# Minibinder mutations against an SCP2 domain-containing protein

Our target was an SCP2 domain-containing protein from an unclassified Marinomonas.

Target sequence: MSNSKQVFDSMVERFDAEEADDMEAVFQFELDDADDYHIAINEGACTLAEGEHDDATVTLSMDLETLKDIMSGELDGMAAFMQGKIKADGDIMLATKLNQIFPQ

Starting binder sequence: SFNFEETIKNPENKERGLAFMEALLQEWKRNGGKLAEEYRRDMRAFVDVYPESRSRYEEVLEA

Every structure and binding effect you will meet here was predicted by computation, and none was measured.

## Ala23Val and Leu24Ile

The first candidate carried Ala23Val and Leu24Ile, and per the model, binding moved downward from the starting design. Both original residues, on the binder's second helix, had rested against the target's Met93. The candidate could not be placed reliably, so we had no new contacts to inspect. Valine and isoleucine branch close to the backbone, which may have been awkward in this helix. The starting sequence remained our working design.

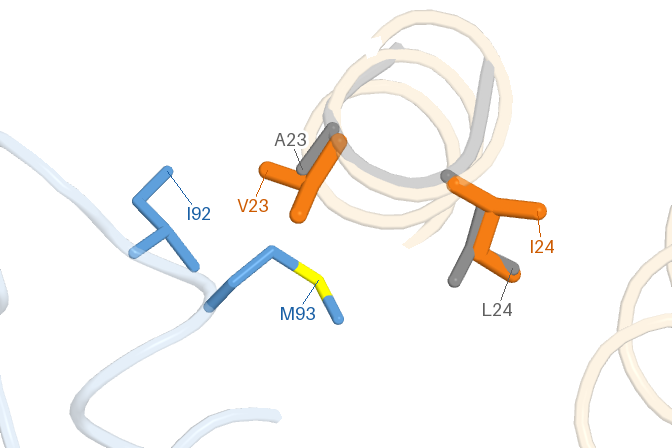
Ala23Val and Leu24Ile near target Ile92 and Met93, with the candidate laid onto the earlier design's pose, old side chains in gray, new ones in orange and target residues in blue. These views use one predicted model apiece and draw its polar contacts as dashes; the description keeps to bonds found in a majority of the models.

## Phe4Val and Leu24Tyr

Given Phe4Val and Leu24Tyr, the model expected essentially unaltered binding. In the binder's first helix, Phe4 had touched target Met82, whereas valine met Asp76 and Met78. Tyr24 kept the leucine's contact with Met93 and also reached Met78. Meanwhile, binder Phe2 let go of Ala79 and Met82, Ile8 found Met82, and Thr7 gained Ala79 and a hydrogen bond to Gln83. The gains and losses apparently balanced, and neither mutation was kept.

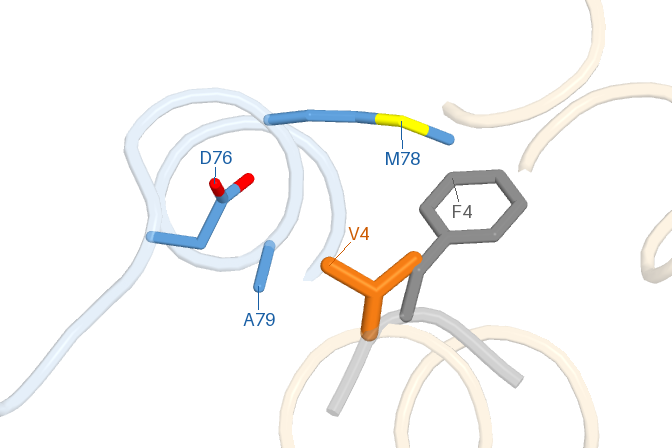
Phe4Val with target Asp76, Met78 and Ala79, the old binder laid onto the new pose.

## Ala19Arg and Glu38Lys

Together, Ala19Arg and Glu38Lys increased the binder's predicted affinity. On the second helix, Ala19 had only grazed target Phe81 and Ile92. Arginine lay against both and hydrogen-bonded to the backbone of Ala88, in a target strand. Think of its side chain as a greasy stalk with a polar tip, a plausible fit for such a spot. Position 38, on the third helix, had no stable target contact before or after, although reversing its charge could have mattered near this acidic protein. Both mutations entered the working design.

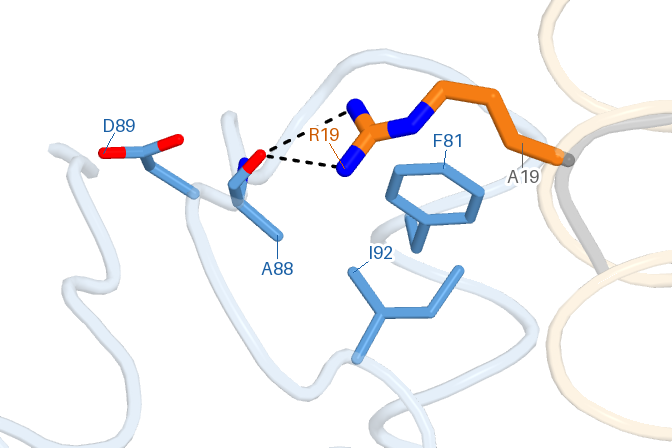
Ala19Arg with target Phe81, Ala88, Asp89 and Ile92.

## Ala23Leu and Tyr39Arg

Ala23Leu with Tyr39Arg was expected to lower affinity sharply. Binder Ala23 had been nestled against target Ile92 and Met93, and Tyr39, on the third helix, against Met93 too. The model found no dependable arrangement for the new complex. Leucine may have crowded the site, or arginine may have put a charge where an aromatic ring was needed. The working design stood.

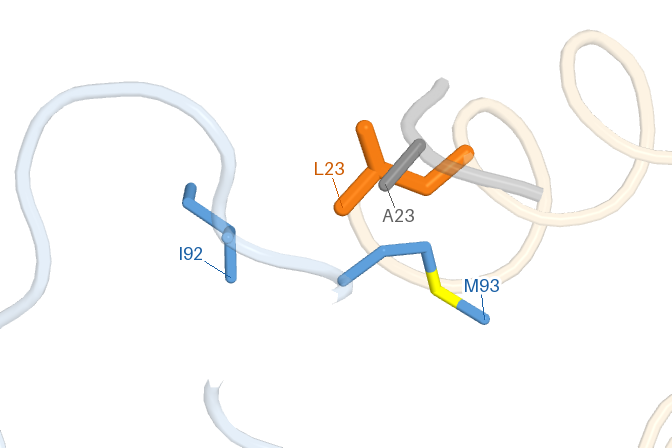
Ala23Leu with target Ile92 and Met93.

## Gly17Ala and Asp42Val

Next came Gly17Ala and Asp42Val, and modelled binding moved strongly upward. Gly17, on the binder's second helix, had scarcely reached target Met82, and alanine's methyl group closed the gap. Asp42, on the third helix, had made no lasting target contact, whereas valine settled against Met78 and Met82. Notice that both mutations offered nonpolar surface to methionine, which probably explained the gain. Alanine also favors a helix more than glycine does.

The surroundings shifted too. Binder Phe2 and Phe4 picked up Asp76 and Thr7 hydrogen-bonded to Gln83, while Phe2 lost Met82, Arg16 lost Phe81 and Arg19 lost Ile92. Both mutations were carried forward.

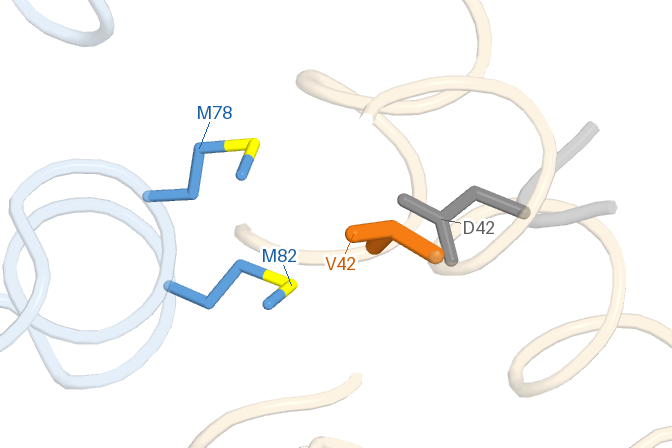
Asp42Val with target Met78 and Met82.

## Thr7Ile and Phe20Leu

With Thr7Ile and Phe20Leu, the model expected improved binding. Isoleucine gave up the threonine's hydrogen bond to target Gln83, but still touched that residue and Met82, and added Ala79. Leu20, on the second helix, held the phenylalanine's contacts with Met78, Phe81 and Met82 while releasing Thr96. Binder Ala23 gained Ile92, and Arg16 lost its hold on Gln83, including a backbone hydrogen bond.

So here the prediction improved even as hydrogen bonds disappeared, suggesting that nonpolar fit mattered more along this stretch of target helix. This candidate became the working design.

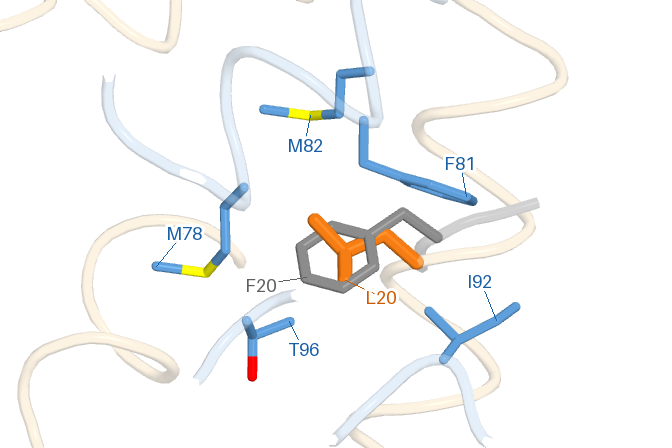
Phe20Leu with target Met78, Phe81, Met82, Ile92 and Thr96.

## Phe2Val and Arg19Gln

The Phe2Val and Arg19Gln changes did not appreciably alter predicted affinity. Phe2, in the binder's opening loop, had spread across target Glu74, Leu75 and Asp76, while valine reached only Asp76. Arg19 by now touched just Phe81, and glutamine did the same. Binder Ala23 gained Met93, and Phe4 lost Ala79. Neither the ring nor the charge looked essential here, but we kept the working design.

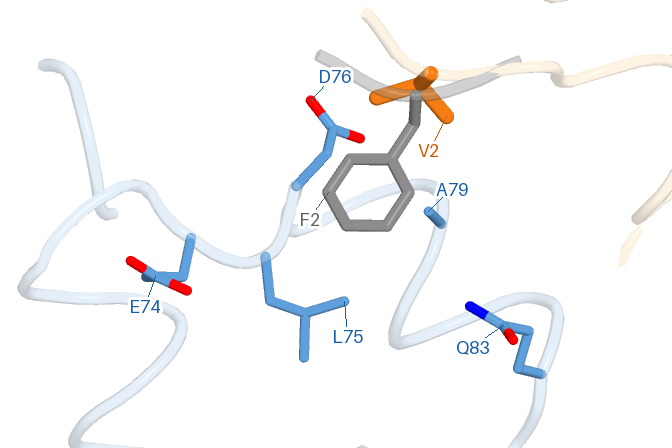
Phe2Val with target Glu74, Leu75, Asp76, Ala79 and Gln83.

## Leu25Lys and Val42Ile

Leu25Lys and Val42Ile were expected to lower affinity, and the contacts did not show why. Binder position 25, on the second helix, stayed clear of the target with either residue. Ile42 met Met78 and Met82 just as valine had, and Ala23 even gained Met93. Perhaps the extra carbon fitted poorly, or the lysine unsettled the binder's own fold. Neither was retained.

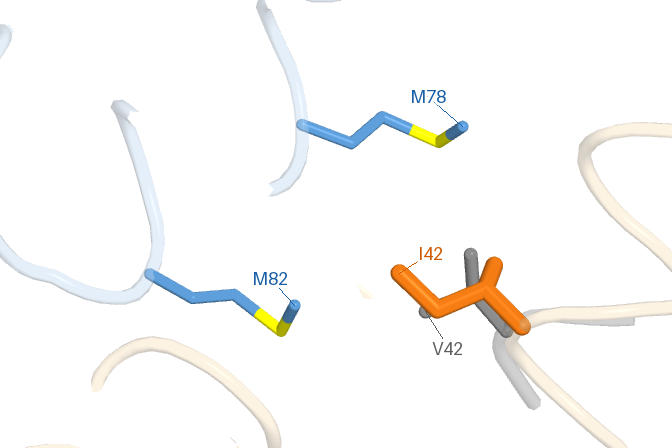
Val42Ile with target Met78 and Met82.

## Ile7Val and Asn13Thr

After Ile7Val and Asn13Thr, computed binding moved downward. Binder Ile7 had covered target Ala79, Met82 and Gln83, and Asn13, on the second helix, had leaned on Met82. Each replacement merely brushed Met82. Binder Phe2 also lost Asp76, and Phe4 lost Ala79. Shortening both side chains seemed to loosen this end of the interface, and the working design stayed as it was.

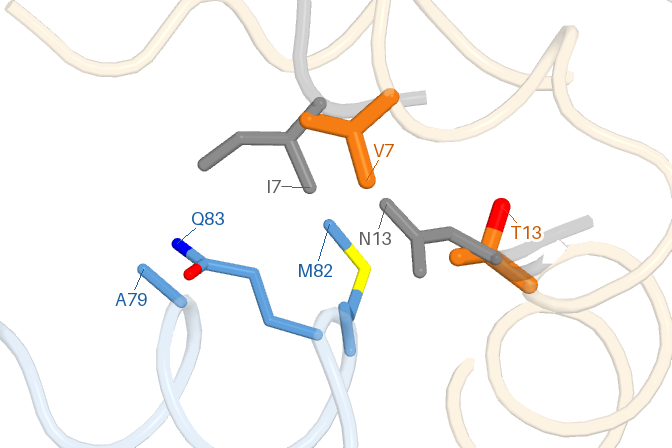
Ile7Val and Asn13Thr with target Ala79, Met82 and Gln83.

## Arg30Gly and Val42Trp

For Arg30Gly with Val42Trp, the model expected greatly diminished binding. Arg30, on the binder's second helix, had only skimmed target Met93, and glycine lost even that. Trp42 kept the valine's contact with Met78 but exchanged Met82 for Ala79. Binder Phe4 and Ile7 both lost Ala79, Phe2 moved from Asp76 to Met82 and Gln83, and Arg16 gained a hydrogen bond to the Phe81 backbone.

You can read that as a bulky ring displacing its neighbors, though glycine may also have weakened the helix. The pair was dropped.

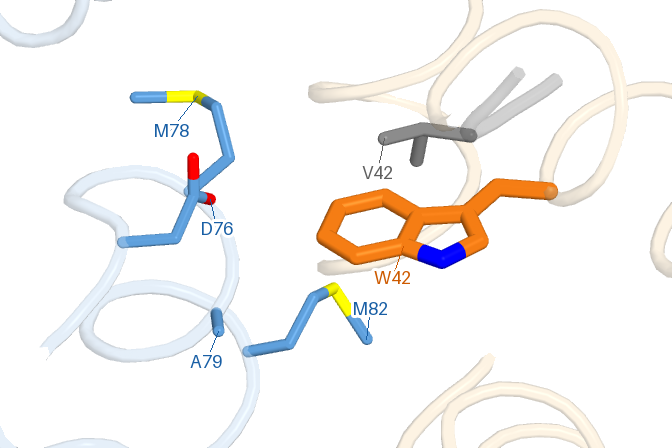
Val42Trp with target Asp76, Met78, Ala79 and Met82.

## Leu24Val and Tyr39Trp

The Leu24Val and Tyr39Trp changes decreased predicted affinity. Val24 still touched target Met93, as leucine had. Binder Tyr39 had sat against Met78, Met93 and Thr96, with a hydrogen bond to Thr96. Tryptophan preserved the bond and both methionine contacts, but its packing shifted from Thr96 to Lys97, and Ala23 gained Met93.

Now consider the neighbor, binder Lys38. In the working design it hydrogen-bonded to Gln100 and the Thr96 backbone, and here it traded both for a salt bridge with Asp76. That may have been a poor exchange. Neither mutation went forward.

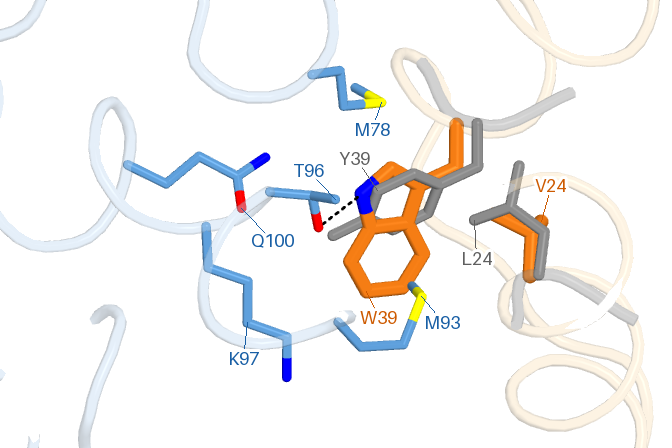
Tyr39Trp and Leu24Val with target Met78, Met93, Thr96, Lys97 and Gln100.

## Ala17Ile and Leu20Phe

Ala17Ile with Leu20Phe was predicted to lower affinity. Ile17 touched target Met82, like the alanine before it. Restoring Phe20 recovered Thr96 alongside Met78, Phe81 and Met82, but binder Asn13 lost Met82 and Arg19 lost Phe81. Larger side chains may have propped the second helix away from the target. That fitted the earlier gain with leucine, although position 20 never changed alone. We stayed with Ala17 and Leu20.

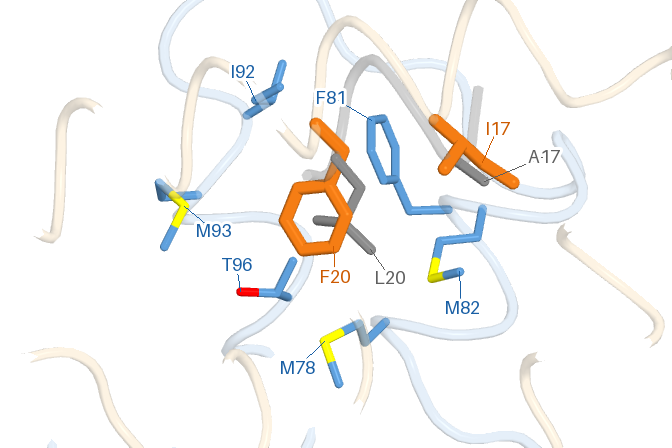
Leu20Phe and Ala17Ile with target Met78, Phe81, Met82, Ile92, Met93 and Thr96.

## Glu27Lys and Tyr39Asp

Per the model, Glu27Lys and Tyr39Asp sent binding steeply downward. Binder position 27, on the second helix, touched target Met93 with either charge. Asp39, however, lost the tyrosine's contacts with Met93 and Thr96, hydrogen bond included, and hardly reached Met78. Once again Ala23 gained Met93, and Lys38 left Thr96 and Gln100 for Asp76. The likeliest explanation was that a short, charged side chain could not replace a ring between methionines. The working design was unchanged.

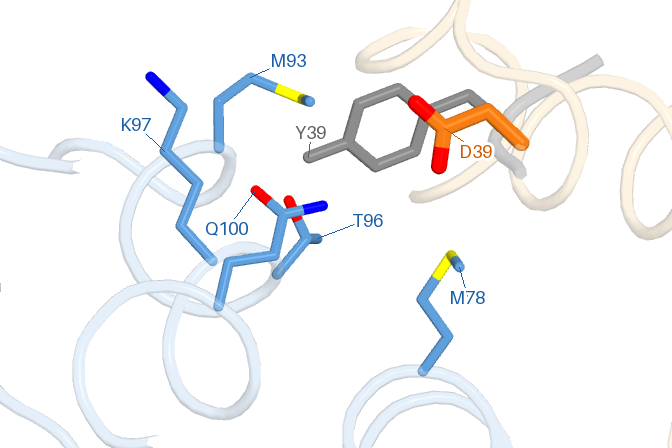
Tyr39Asp with target Met78, Met93, Thr96, Lys97 and Gln100.

## Arg16Asp and Tyr39Phe

Given Arg16Asp and Tyr39Phe, the model expected diminished binding. Arg16, on the binder's second helix, had touched target Met82 and Gly84 and hydrogen-bonded to the Met82 backbone. Aspartate, which cannot normally donate such a bond, kept only the packing against Met82. Phe39 retained the tyrosine's packing but, without a hydroxyl, lost the bond to Thr96. Binder Lys38 lost its bond to the Thr96 backbone as well, and Arg19's renewed bond to the Ala88 backbone apparently did not compensate. Both mutations were set aside.

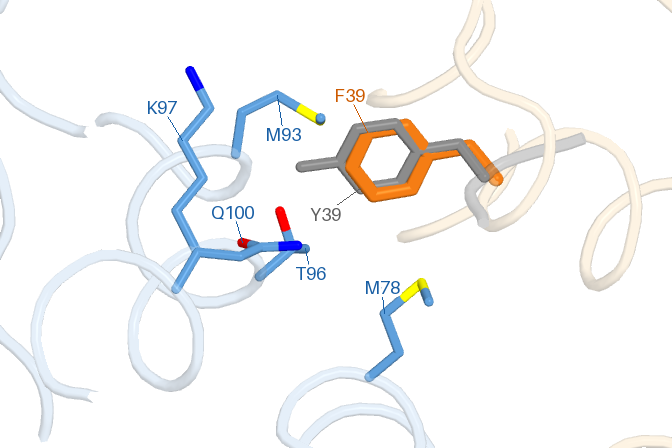
Tyr39Phe with target Met78, Met93, Thr96, Lys97 and Gln100.

## Leu20Asn and Arg30Phe

Leu20Asn and Arg30Phe decreased computed affinity severely. Binder Leu20 had sat among target Met78, Phe81 and Met82, while Arg30 had been at the fringe of Met93. No trustworthy complex emerged, so we could only infer the cause. Asparagine is close to leucine in size, but burying its amide among nonpolar residues would be costly. Phe30 may have contributed too, and neither was kept.

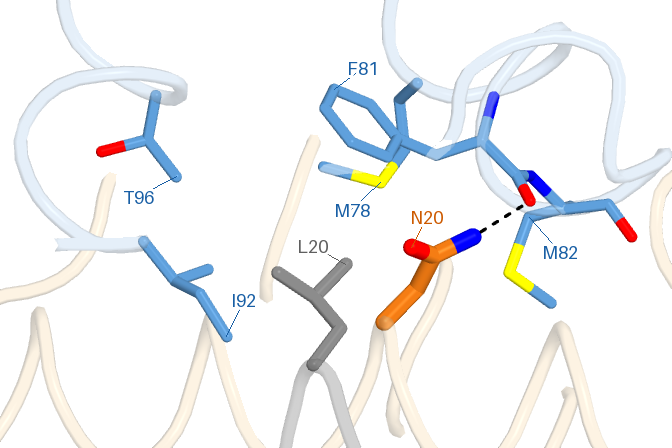
Leu20Asn with target Met78, Phe81, Met82, Ile92 and Thr96.

## Arg16Met and Tyr39Trp

Arg16Met with Tyr39Trp was expected to lower affinity greatly. Binder Met16 touched target Phe81 and Met82, but lost the arginine's backbone hydrogen bond and its contact with Gly84. Trp39 kept all the tyrosine's contacts and added Lys97, and binder Asn13 gained Gln83. Recall that tryptophan had accompanied a milder decline when paired with Leu24Val. The comparison suggested that losing Arg16 was costly, in a way that extra packing did not repair. The working design remained in place.

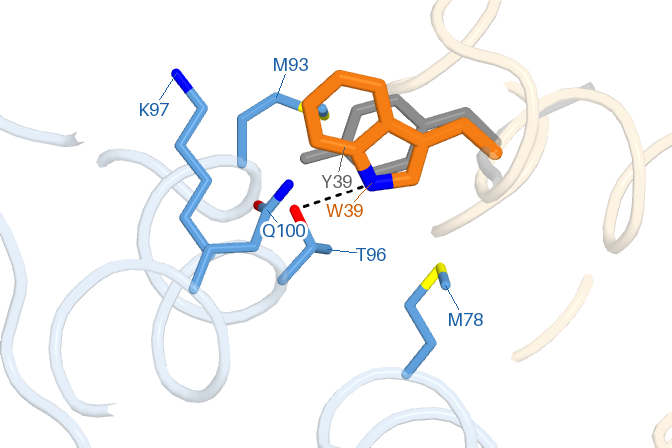
Tyr39Trp with target Met78, Met93, Thr96, Lys97 and Gln100.

## The resulting design

The best design overall carried Thr7Ile, Gly17Ala, Ala19Arg, Phe20Leu, Glu38Lys and Asp42Val. It was predicted to bind far better than the starting design, with a confidently modelled interface.

Final binder sequence: SFNFEEIIKNPENKERALRLMEALLQEWKRNGGKLAEKYRRVMRAFVDVYPESRSRYEEVLEA

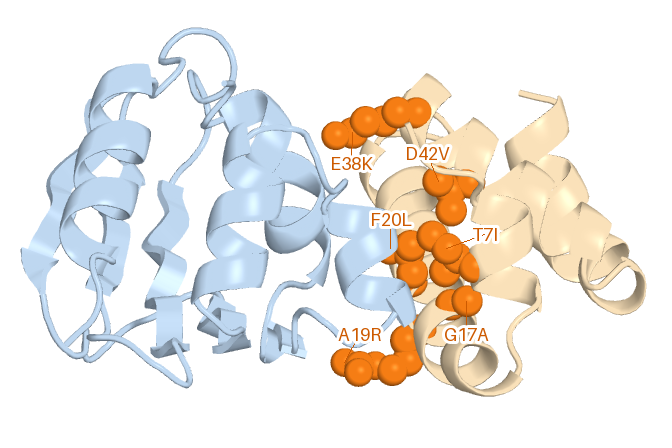
The whole final complex, with the target in pale blue, the binder in pale orange and side chains that differ from the start as orange spheres.

## What the predictions favored

So what should you take away? Mutations always came in pairs, so preferences at single positions remained inferences. Above all, the predictions favored a snug nonpolar cover for target Met78, Phe81 and Met82. That meant isoleucine at binder position 7, a small alanine at 17, leucine at 20 and a compact valine at 42, with Phe4 and Ile8 alongside. Over target Ile92 and Met93, they favored keeping binder Ala23 and Leu24, though tyrosine appeared tolerable at 24.

Around that patch, they favored hydrogen-bond donors: binder Arg16 to the Met82 backbone, Lys38 to Gln100 and the Thr96 backbone, and Tyr39 to Thr96, with its ring against Met78 and Met93. Binder positions 2 and 19 looked more forgiving.

The predictions argued against extra bulk at binder positions 17, 20, 23 and 42, shorter side chains at 7 and 13, a polar residue at 20, and replacing Arg16 or Tyr39, especially with a charged residue at 39.